Fitting an antibody to a PilZ domain-containing protein

A surface that mixes charged side chains, nonpolar groups and exposed backbone poses a chemical problem: a binder must displace water from all of them while giving each buried polar group a new partner. The site considered here, on a PilZ domain-containing protein from Eubacteriales, is such a surface, and the binder is an antibody Fv. Every structure and binding outcome below is a computed prediction, and nothing has been measured.

Target sequence: MQQFDDSDMQELKDIVRVGIVSSVNAGGMTARVKIQDQGIVTGDLKIVQNPPRAEIKIKSGSCPADCEVEIKPWIPTVGQWVLCLFKPDGEGDGFILGGI

Starting antibody: VH: QVQLVQSGAEVKKPGASVKVSCKAFGYTFTSSDIHWVRQAPGQGLEWVGWINPNSGNTNYAQKFQGRVTMTRDTSISTAYMELSRLRSDDTAVYYCARAIRWTVVAAIWGQGTMVTVSS VL: DIQMTQSPSSVSASVGDRVTIACRASESIGKFLNWYQQRPGKAPQLLIYAANRLQSGVPSRFSGSGSGTDFTLTINSLQPEDFATYYCQQILDPPLTFGGGTKLEIK

The predicted pose of the binder on its target:
């Protein structure tokens, strides 16, 4: 019967980590994150888009006939805490799931 | 075997440019940042910058901003560092290094490329 | 820029000795610190990252400690292959600066 060794356990622990955004590449929709408890700064992680629920209020008075609402993509800010997901052992991507 | 192989030694005159290559073997080239670090003869290590080989995005130390250009060719798994307007104090061994996956920690180093700038 | 200061600049020691090398950052860098070994004429090799985590393949006689501004590399029971120059590097914020190095020489 084979047990997980310490390296297997570390790989599982490395899948989900939290950290502070250190830099943002808005054009590429990526950011680097400082994983404080590990002393590690990540490479570029892809920013997952979870579109916000918009609530639109019409003020009293008239609204112009050609009003538009624009919902912009979420971009974290430097210094913001984020939740990260890392694919184990693969050549796959690392991701920022959201602010916390 | 994960390995970085750099181009050969170069001798340049002041004012010229040099372009050093760094070919990656044994891993997915685009999965990790490539650092460039230099070391003048008898001196310590000096970080020049990094490139993300997937996006081509770079970060340069301010000291080199405006004179260094880091590029890559993903079809041949090769990173490049070009330093322009060379001066005698640019004489150094230039190393490329691969980061540990998902980190900026430089772990696998090329053999180094000696660049000599003299009149 | 974060400056990294190493001390001593050189140390003489014998095989079997315990050696301690210090590194100080100009501002708190948490645990965002690497240690490298460089033998003469060779590229640097990563020993320790995150202040105290040994890189794969590094002998257990090497250890790192510290957090914030003050860091220590310790070599227990020095071996002939350990005579080299050692560099610390901060990895918190670019530029990812190195210390000036500590040369470990055989006595």

Antibody residues are marked HC for the heavy chain or LC for the light chain, and numbering runs sequentially along each chain. Each variant is made from the best design so far and ranked against it. The starting antibody has no reliably predicted position on the target.

The first design combines HC p.Arg101Asn in CDR-H3 with LC p.Phe32Glu in CDR-L1, and computed binding goes down. The pair removes a positive charge and replaces an aromatic ring with an acid. Neither model settles into a reliable pose, so contacts cannot explain the decline.

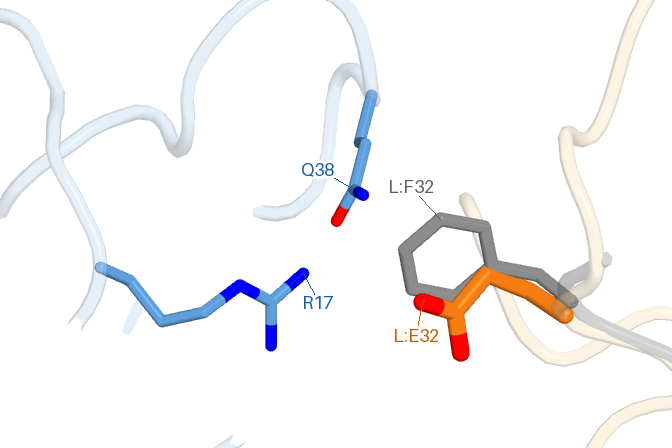
LC p.Phe32Glu is shown with the old binder laid onto the new pose, the old side chain in gray, the new one in orange, and target Arg17 and Gln38 in blue. Each close-up shows one of several predicted models, with close polar atoms joined by dashes; the text goes by what most predictions agree on, which may be fewer bonds.

With HC p.Thr28Tyr in CDR-H1 and LC p.Asp93Gln in CDR-L3, computed binding also falls. One change adds a bulky ring and the other removes a negative charge, but the docking remains too uncertain to interpret either.

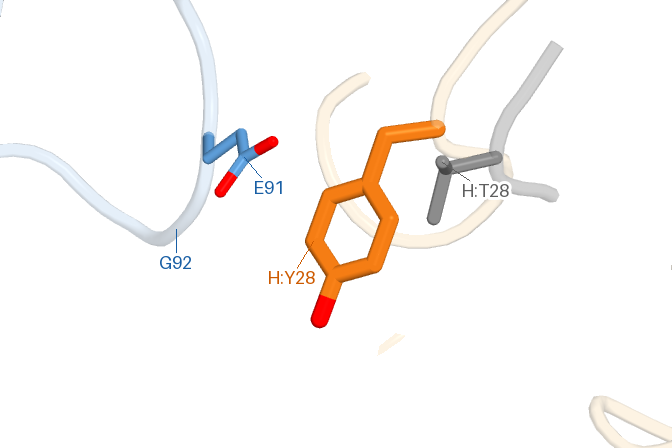
HC p.Thr28Tyr is shown with target Glu91 and Gly92.

Pairing HC p.Arg101Gly with LC p.Asp93Ile lowers computed binding. Both CDR3 loops lose a charge, one gaining flexibility and the other a nonpolar branch. Again there is no dependable interface to inspect.

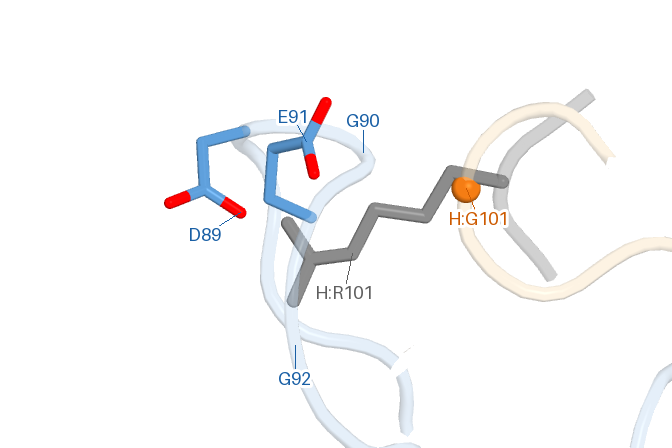
HC p.Arg101Gly appears with target Asp89, Gly90, Glu91 and Gly92.

The next design carries LC p.Phe32Tyr and the framework change LC p.Tyr49Trp, and computed binding goes down. Both positions stay aromatic while growing larger. The antibody's placement is still unresolved, and the start remains the best design so far.

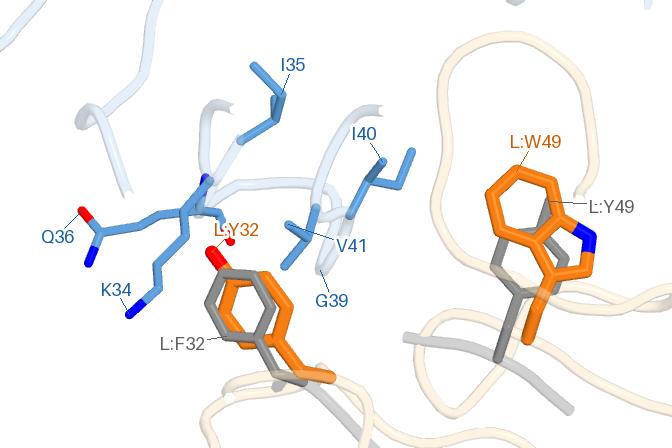
LC p.Phe32Tyr and LC p.Tyr49Trp are drawn with target Lys34, Ile35, Gln36, Gly39, Ile40 and Val41.

On its own, HC p.Asp33Tyr in CDR-H1 reduces computed binding. The small acid is thus preferred to a large neutral ring, although the uncertain poses cannot show why.

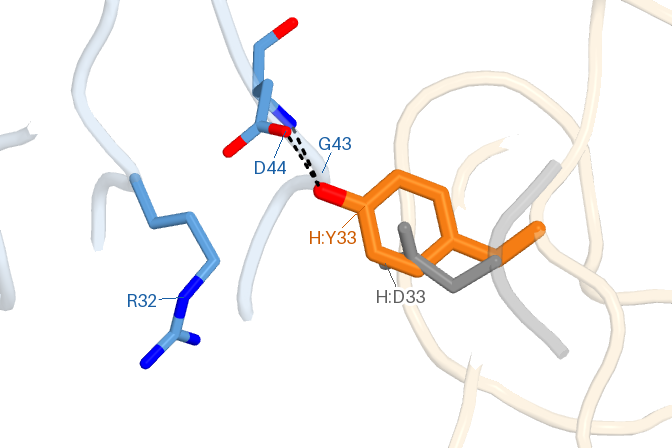
HC p.Asp33Tyr is shown with target Arg32, Gly43 and Asp44.

With LC p.Ile91Thr in CDR-L3, computed binding goes up sharply. The antibody now takes a credible pose, in which LC Thr91 only grazes target Gly39 and Val41. Such light contact does not explain so large a gain. Threonine keeps isoleucine's branched shape but is smaller and carries a hydroxyl, which may suit the loop or the nearby target backbone better. This becomes the best design so far, and the change is carried forward.

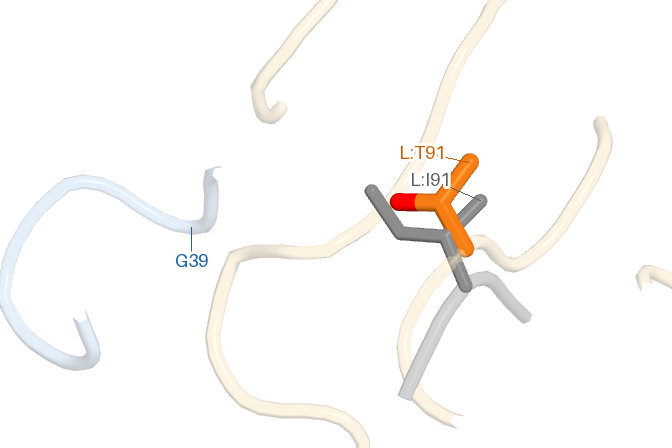
LC p.Ile91Thr is shown with target Gly39.

Combining HC p.Trp102Asn in CDR-H3 with LC p.Thr91Tyr sends computed binding far down. HC Trp102 makes a backbone-to-backbone hydrogen bond with target Gly43 and rests against target Phe86, Gly92, Asp93 and Gly94. Asparagine loses that bond and only skims the surface. LC Tyr91 gains a hydrogen bond to the backbone of target Gly39 and closer packing on Gly39 and Val41. Meanwhile, LC Ala50 shifts from target Ile40 to Gly39, and LC Arg53 loses its salt bridge to target Asp14. The losses probably outweigh the new contacts, but neither change is isolated, and both are dropped.

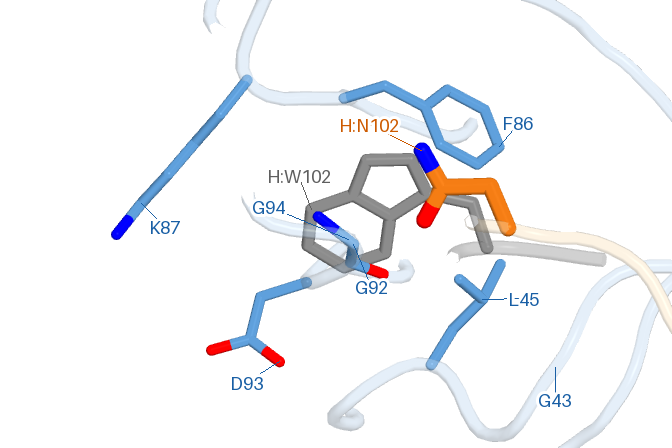
HC p.Trp102Asn appears with target Gly43, Leu45, Phe86, Lys87, Gly92, Asp93 and Gly94.

After HC p.Asn57Gly in CDR-H2, computed binding is essentially unchanged. The asparagine forms a hydrogen bond with target Asn25, whereas glycine has no lasting contact. That bond seems to contribute little, perhaps because water can serve both amides nearly as well. The asparagine is retained.

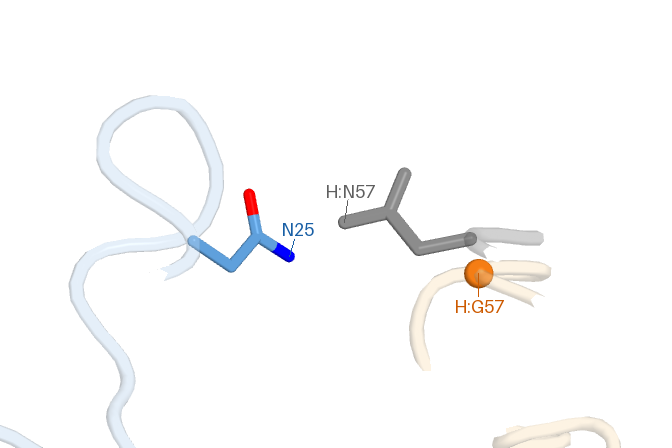
HC p.Asn57Gly is drawn with target Asn25.

A design with HC p.Ser55Arg in CDR-H2 and HC p.Arg101Gly shows a steep fall in computed binding. Beforehand, HC Ser55 just brushes target Asn25, while HC Arg101 forms a salt bridge with target Asp93 and a hydrogen bond to the backbone of target Gly92. Afterwards, no reliable pose remains. Losing an arginine suited to this acidic loop is a plausible cause, consistent with the earlier designs that replace it, though the added bulk and charge at HC position 55 may also matter.

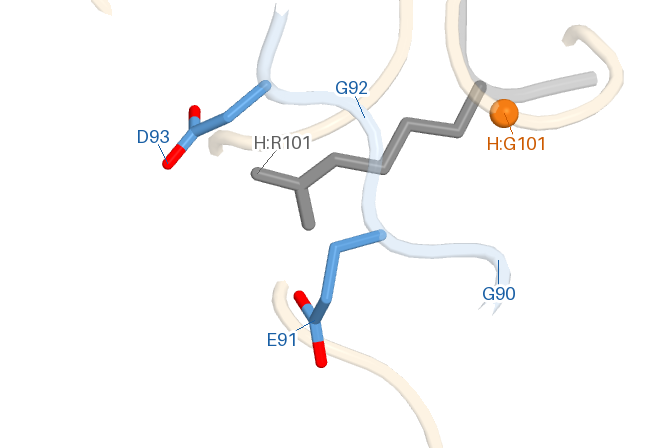
HC p.Arg101Gly is shown with target Gly90, Glu91, Gly92 and Asp93.

The single change HC p.Asp33Thr takes computed binding down a long way. The aspartate forms a salt bridge with target Arg32, despite lying close to the like charge of target Asp44. With threonine, the model can no longer place the antibody with confidence. The attraction apparently outweighs the repulsion, which also fits the decline seen with neutral tyrosine.

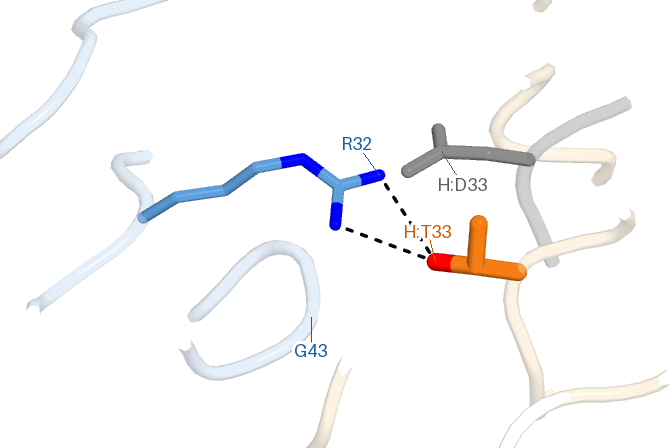
HC p.Asp33Thr appears with target Arg32 and Gly43.

When CDR-L2 receives LC p.Arg53Tyr, computed binding goes down. The salt bridge to target Asp14 gives way to a glancing contact with target Gln38. LC Tyr49 gains packing against target Ile40, and LC Ala50 against target Gly39, but this seems too little to repay the lost charge pair.

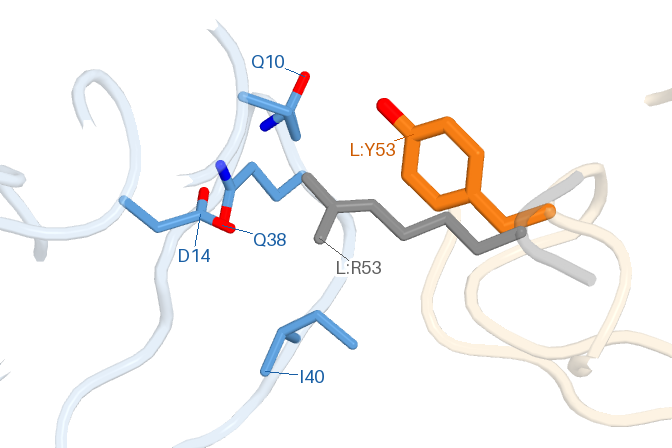
LC p.Arg53Tyr is drawn with target Gln10, Asp14, Gln38 and Ile40.

Together, HC p.Asp33Glu and HC p.Val104Thr cause a large drop in computed binding. HC Val104, in CDR-H3, lies against target Val41 and shares a backbone hydrogen bond with it, while HC Asp33 pairs with target Arg32. The new design has no trustworthy pose. Glutamate keeps the charge but adds length, and threonine keeps the shape but adds polarity. Either could upset a close fit, and this design cannot separate them.

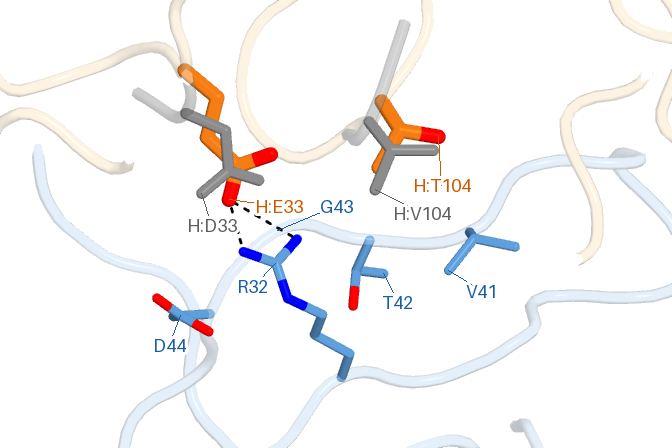
HC p.Val104Thr and HC p.Asp33Glu are shown with target Arg32, Val41, Thr42, Gly43 and Asp44.

The next design makes HC p.Trp102Leu and HC p.Ala106Pro, both in CDR-H3, and computed binding goes up. Leucine preserves the backbone hydrogen bond to target Gly43 and the packing against target Phe86, Asp93 and Gly94, giving up only Gly92. A medium nonpolar side chain therefore seems sufficient, whereas the design with asparagine loses these interactions. Neither alanine nor proline at HC position 106 makes steady contact with the target, but proline may help by stiffening the loop. The gain belongs to the pair, and both join LC Thr91 in the best design so far.

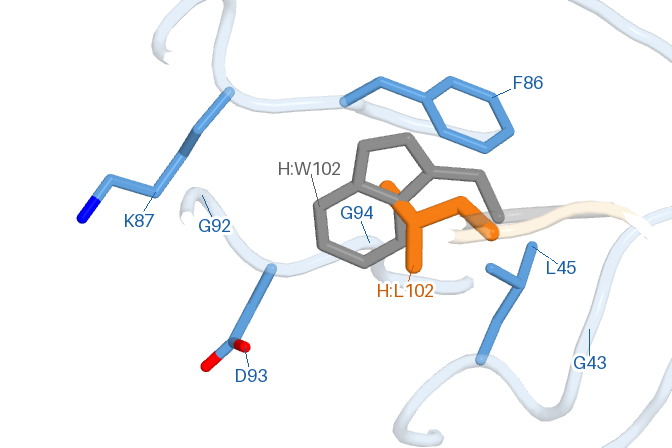
HC p.Trp102Leu appears with target Gly43, Leu45, Phe86, Lys87, Gly92, Asp93 and Gly94.

With HC p.Thr103Leu in CDR-H3 and LC p.Phe32Ser, computed binding falls steeply. LC Phe32 spreads across target Lys34, Gln36, Gly39, Ile40 and Val41, and serine trades that coverage for hydrogen bonds to the backbone of Gly39 and Ile40. HC Thr103 sits against target Ile40, whereas leucine makes only faint contacts from Ile40 to Gly43. Elsewhere, the light chain gains hydrogen bonds to target Gln38, but LC Arg53 approaches the like charge of target Arg17, and HC Trp50 leaves target Arg32. The new hydrogen bonds appear a poor exchange for the packing, though either change could be responsible.

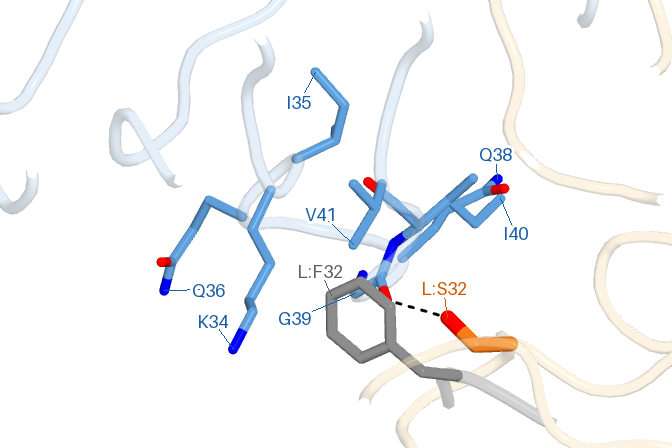
LC p.Phe32Ser is drawn with target Lys34, Ile35, Gln36, Gln38, Gly39, Ile40 and Val41.

Introducing HC p.Trp50Gln in CDR-H2 and LC p.Leu92Tyr in CDR-L3 brings computed binding down. The tryptophan lies against target Arg32, a common pairing of an aromatic ring with arginine, and glutamine keeps no steady contact. LC Leu92 packs against target Lys34, while tyrosine instead bonds to it through its own backbone. HC Leu102 also loses its packing on target Asp93, and LC Arg53 again nears target Arg17. Reduced packing around the two basic residues, Arg32 and Lys34, may account for the decline, but each change's share is unknown.

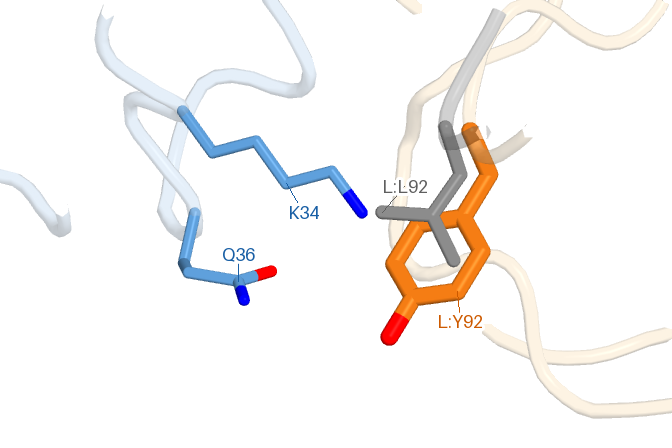
LC p.Leu92Tyr is shown with target Lys34 and Gln36.

For HC p.Thr28Asn with HC p.Asn52Asp, computed binding goes down. The first change loses only a faint contact with target Glu91. The second, in CDR-H2, replaces a hydrogen bond to target Asp44 with two neighbouring negative charges. Their repulsion is the likelier cause, although it is not tested alone.

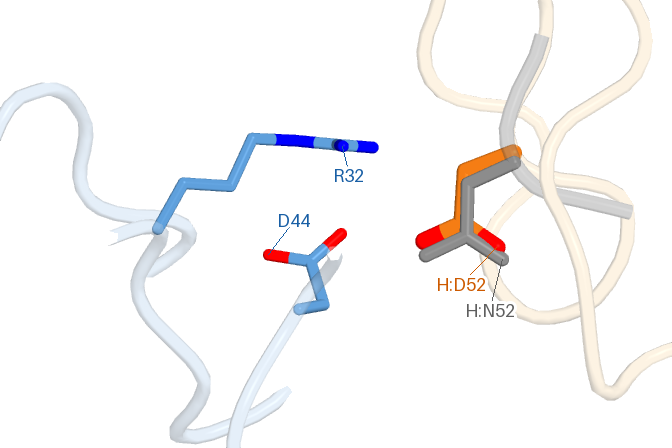
HC p.Asn52Asp appears with target Arg32 and Asp44.

The best design overall carries LC p.Ile91Thr, HC p.Trp102Leu and HC p.Ala106Pro. Its computed binding is far above that of the start, and its interface is predicted with moderate confidence.

Final antibody: VH: QVQLVQSGAEVKKPGASVKVSCKAFGYTFTSSDIHWVRQAPGQGLEWVGWINPNSGNTNYAQKFQGRVTMTRDTSISTAYMELSRLRSDDTAVYYCARAIRLTVVPAIWGQGTMVTVSS VL: DIQMTQSPSSVSASVGDRVTIACRASESIGKFLNWYQQRPGKAPQLLIYAANRLQSGVPSRFSGSGSGTDFTLTINSLQPEDFATYYCQQTLDPPLTFGGGTKLEIK

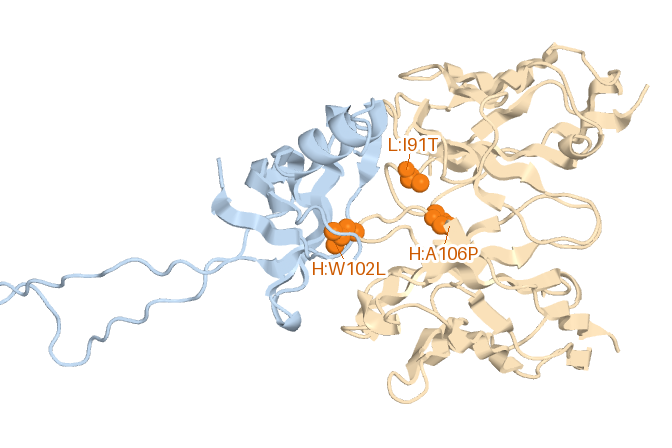
The whole final complex shows the target in pale blue and the antibody in pale orange, with side chains that differ from the start as orange spheres.

The predictions favor a binder whose CDR-H3 pairs its backbone with target Val41 and Gly43, with nonpolar side chains at HC positions 102 and 104, HC Thr103 against target Ile40, and possibly support from HC Pro106. Around this core, they favor broad packing surfaces: LC Phe32 over the target patch around Ile40, LC Leu92 against target Lys34, and HC Trp50 against target Arg32. At LC position 91, threonine is strongly preferred to isoleucine despite its slight contact.

The favored polar groups match their local partners: a short acid at HC position 33 for target Arg32, a neutral amide at HC position 52 for target Asp44, HC Arg101 for the target loop around Glu91, and LC Arg53 for target Asp14. LC Asp93 adds a modelled salt bridge to target Lys34. The predictions argue against removing these charges, adding another acid beside target Asp44, or trading broad packing for small polar side chains, even when new hydrogen bonds form.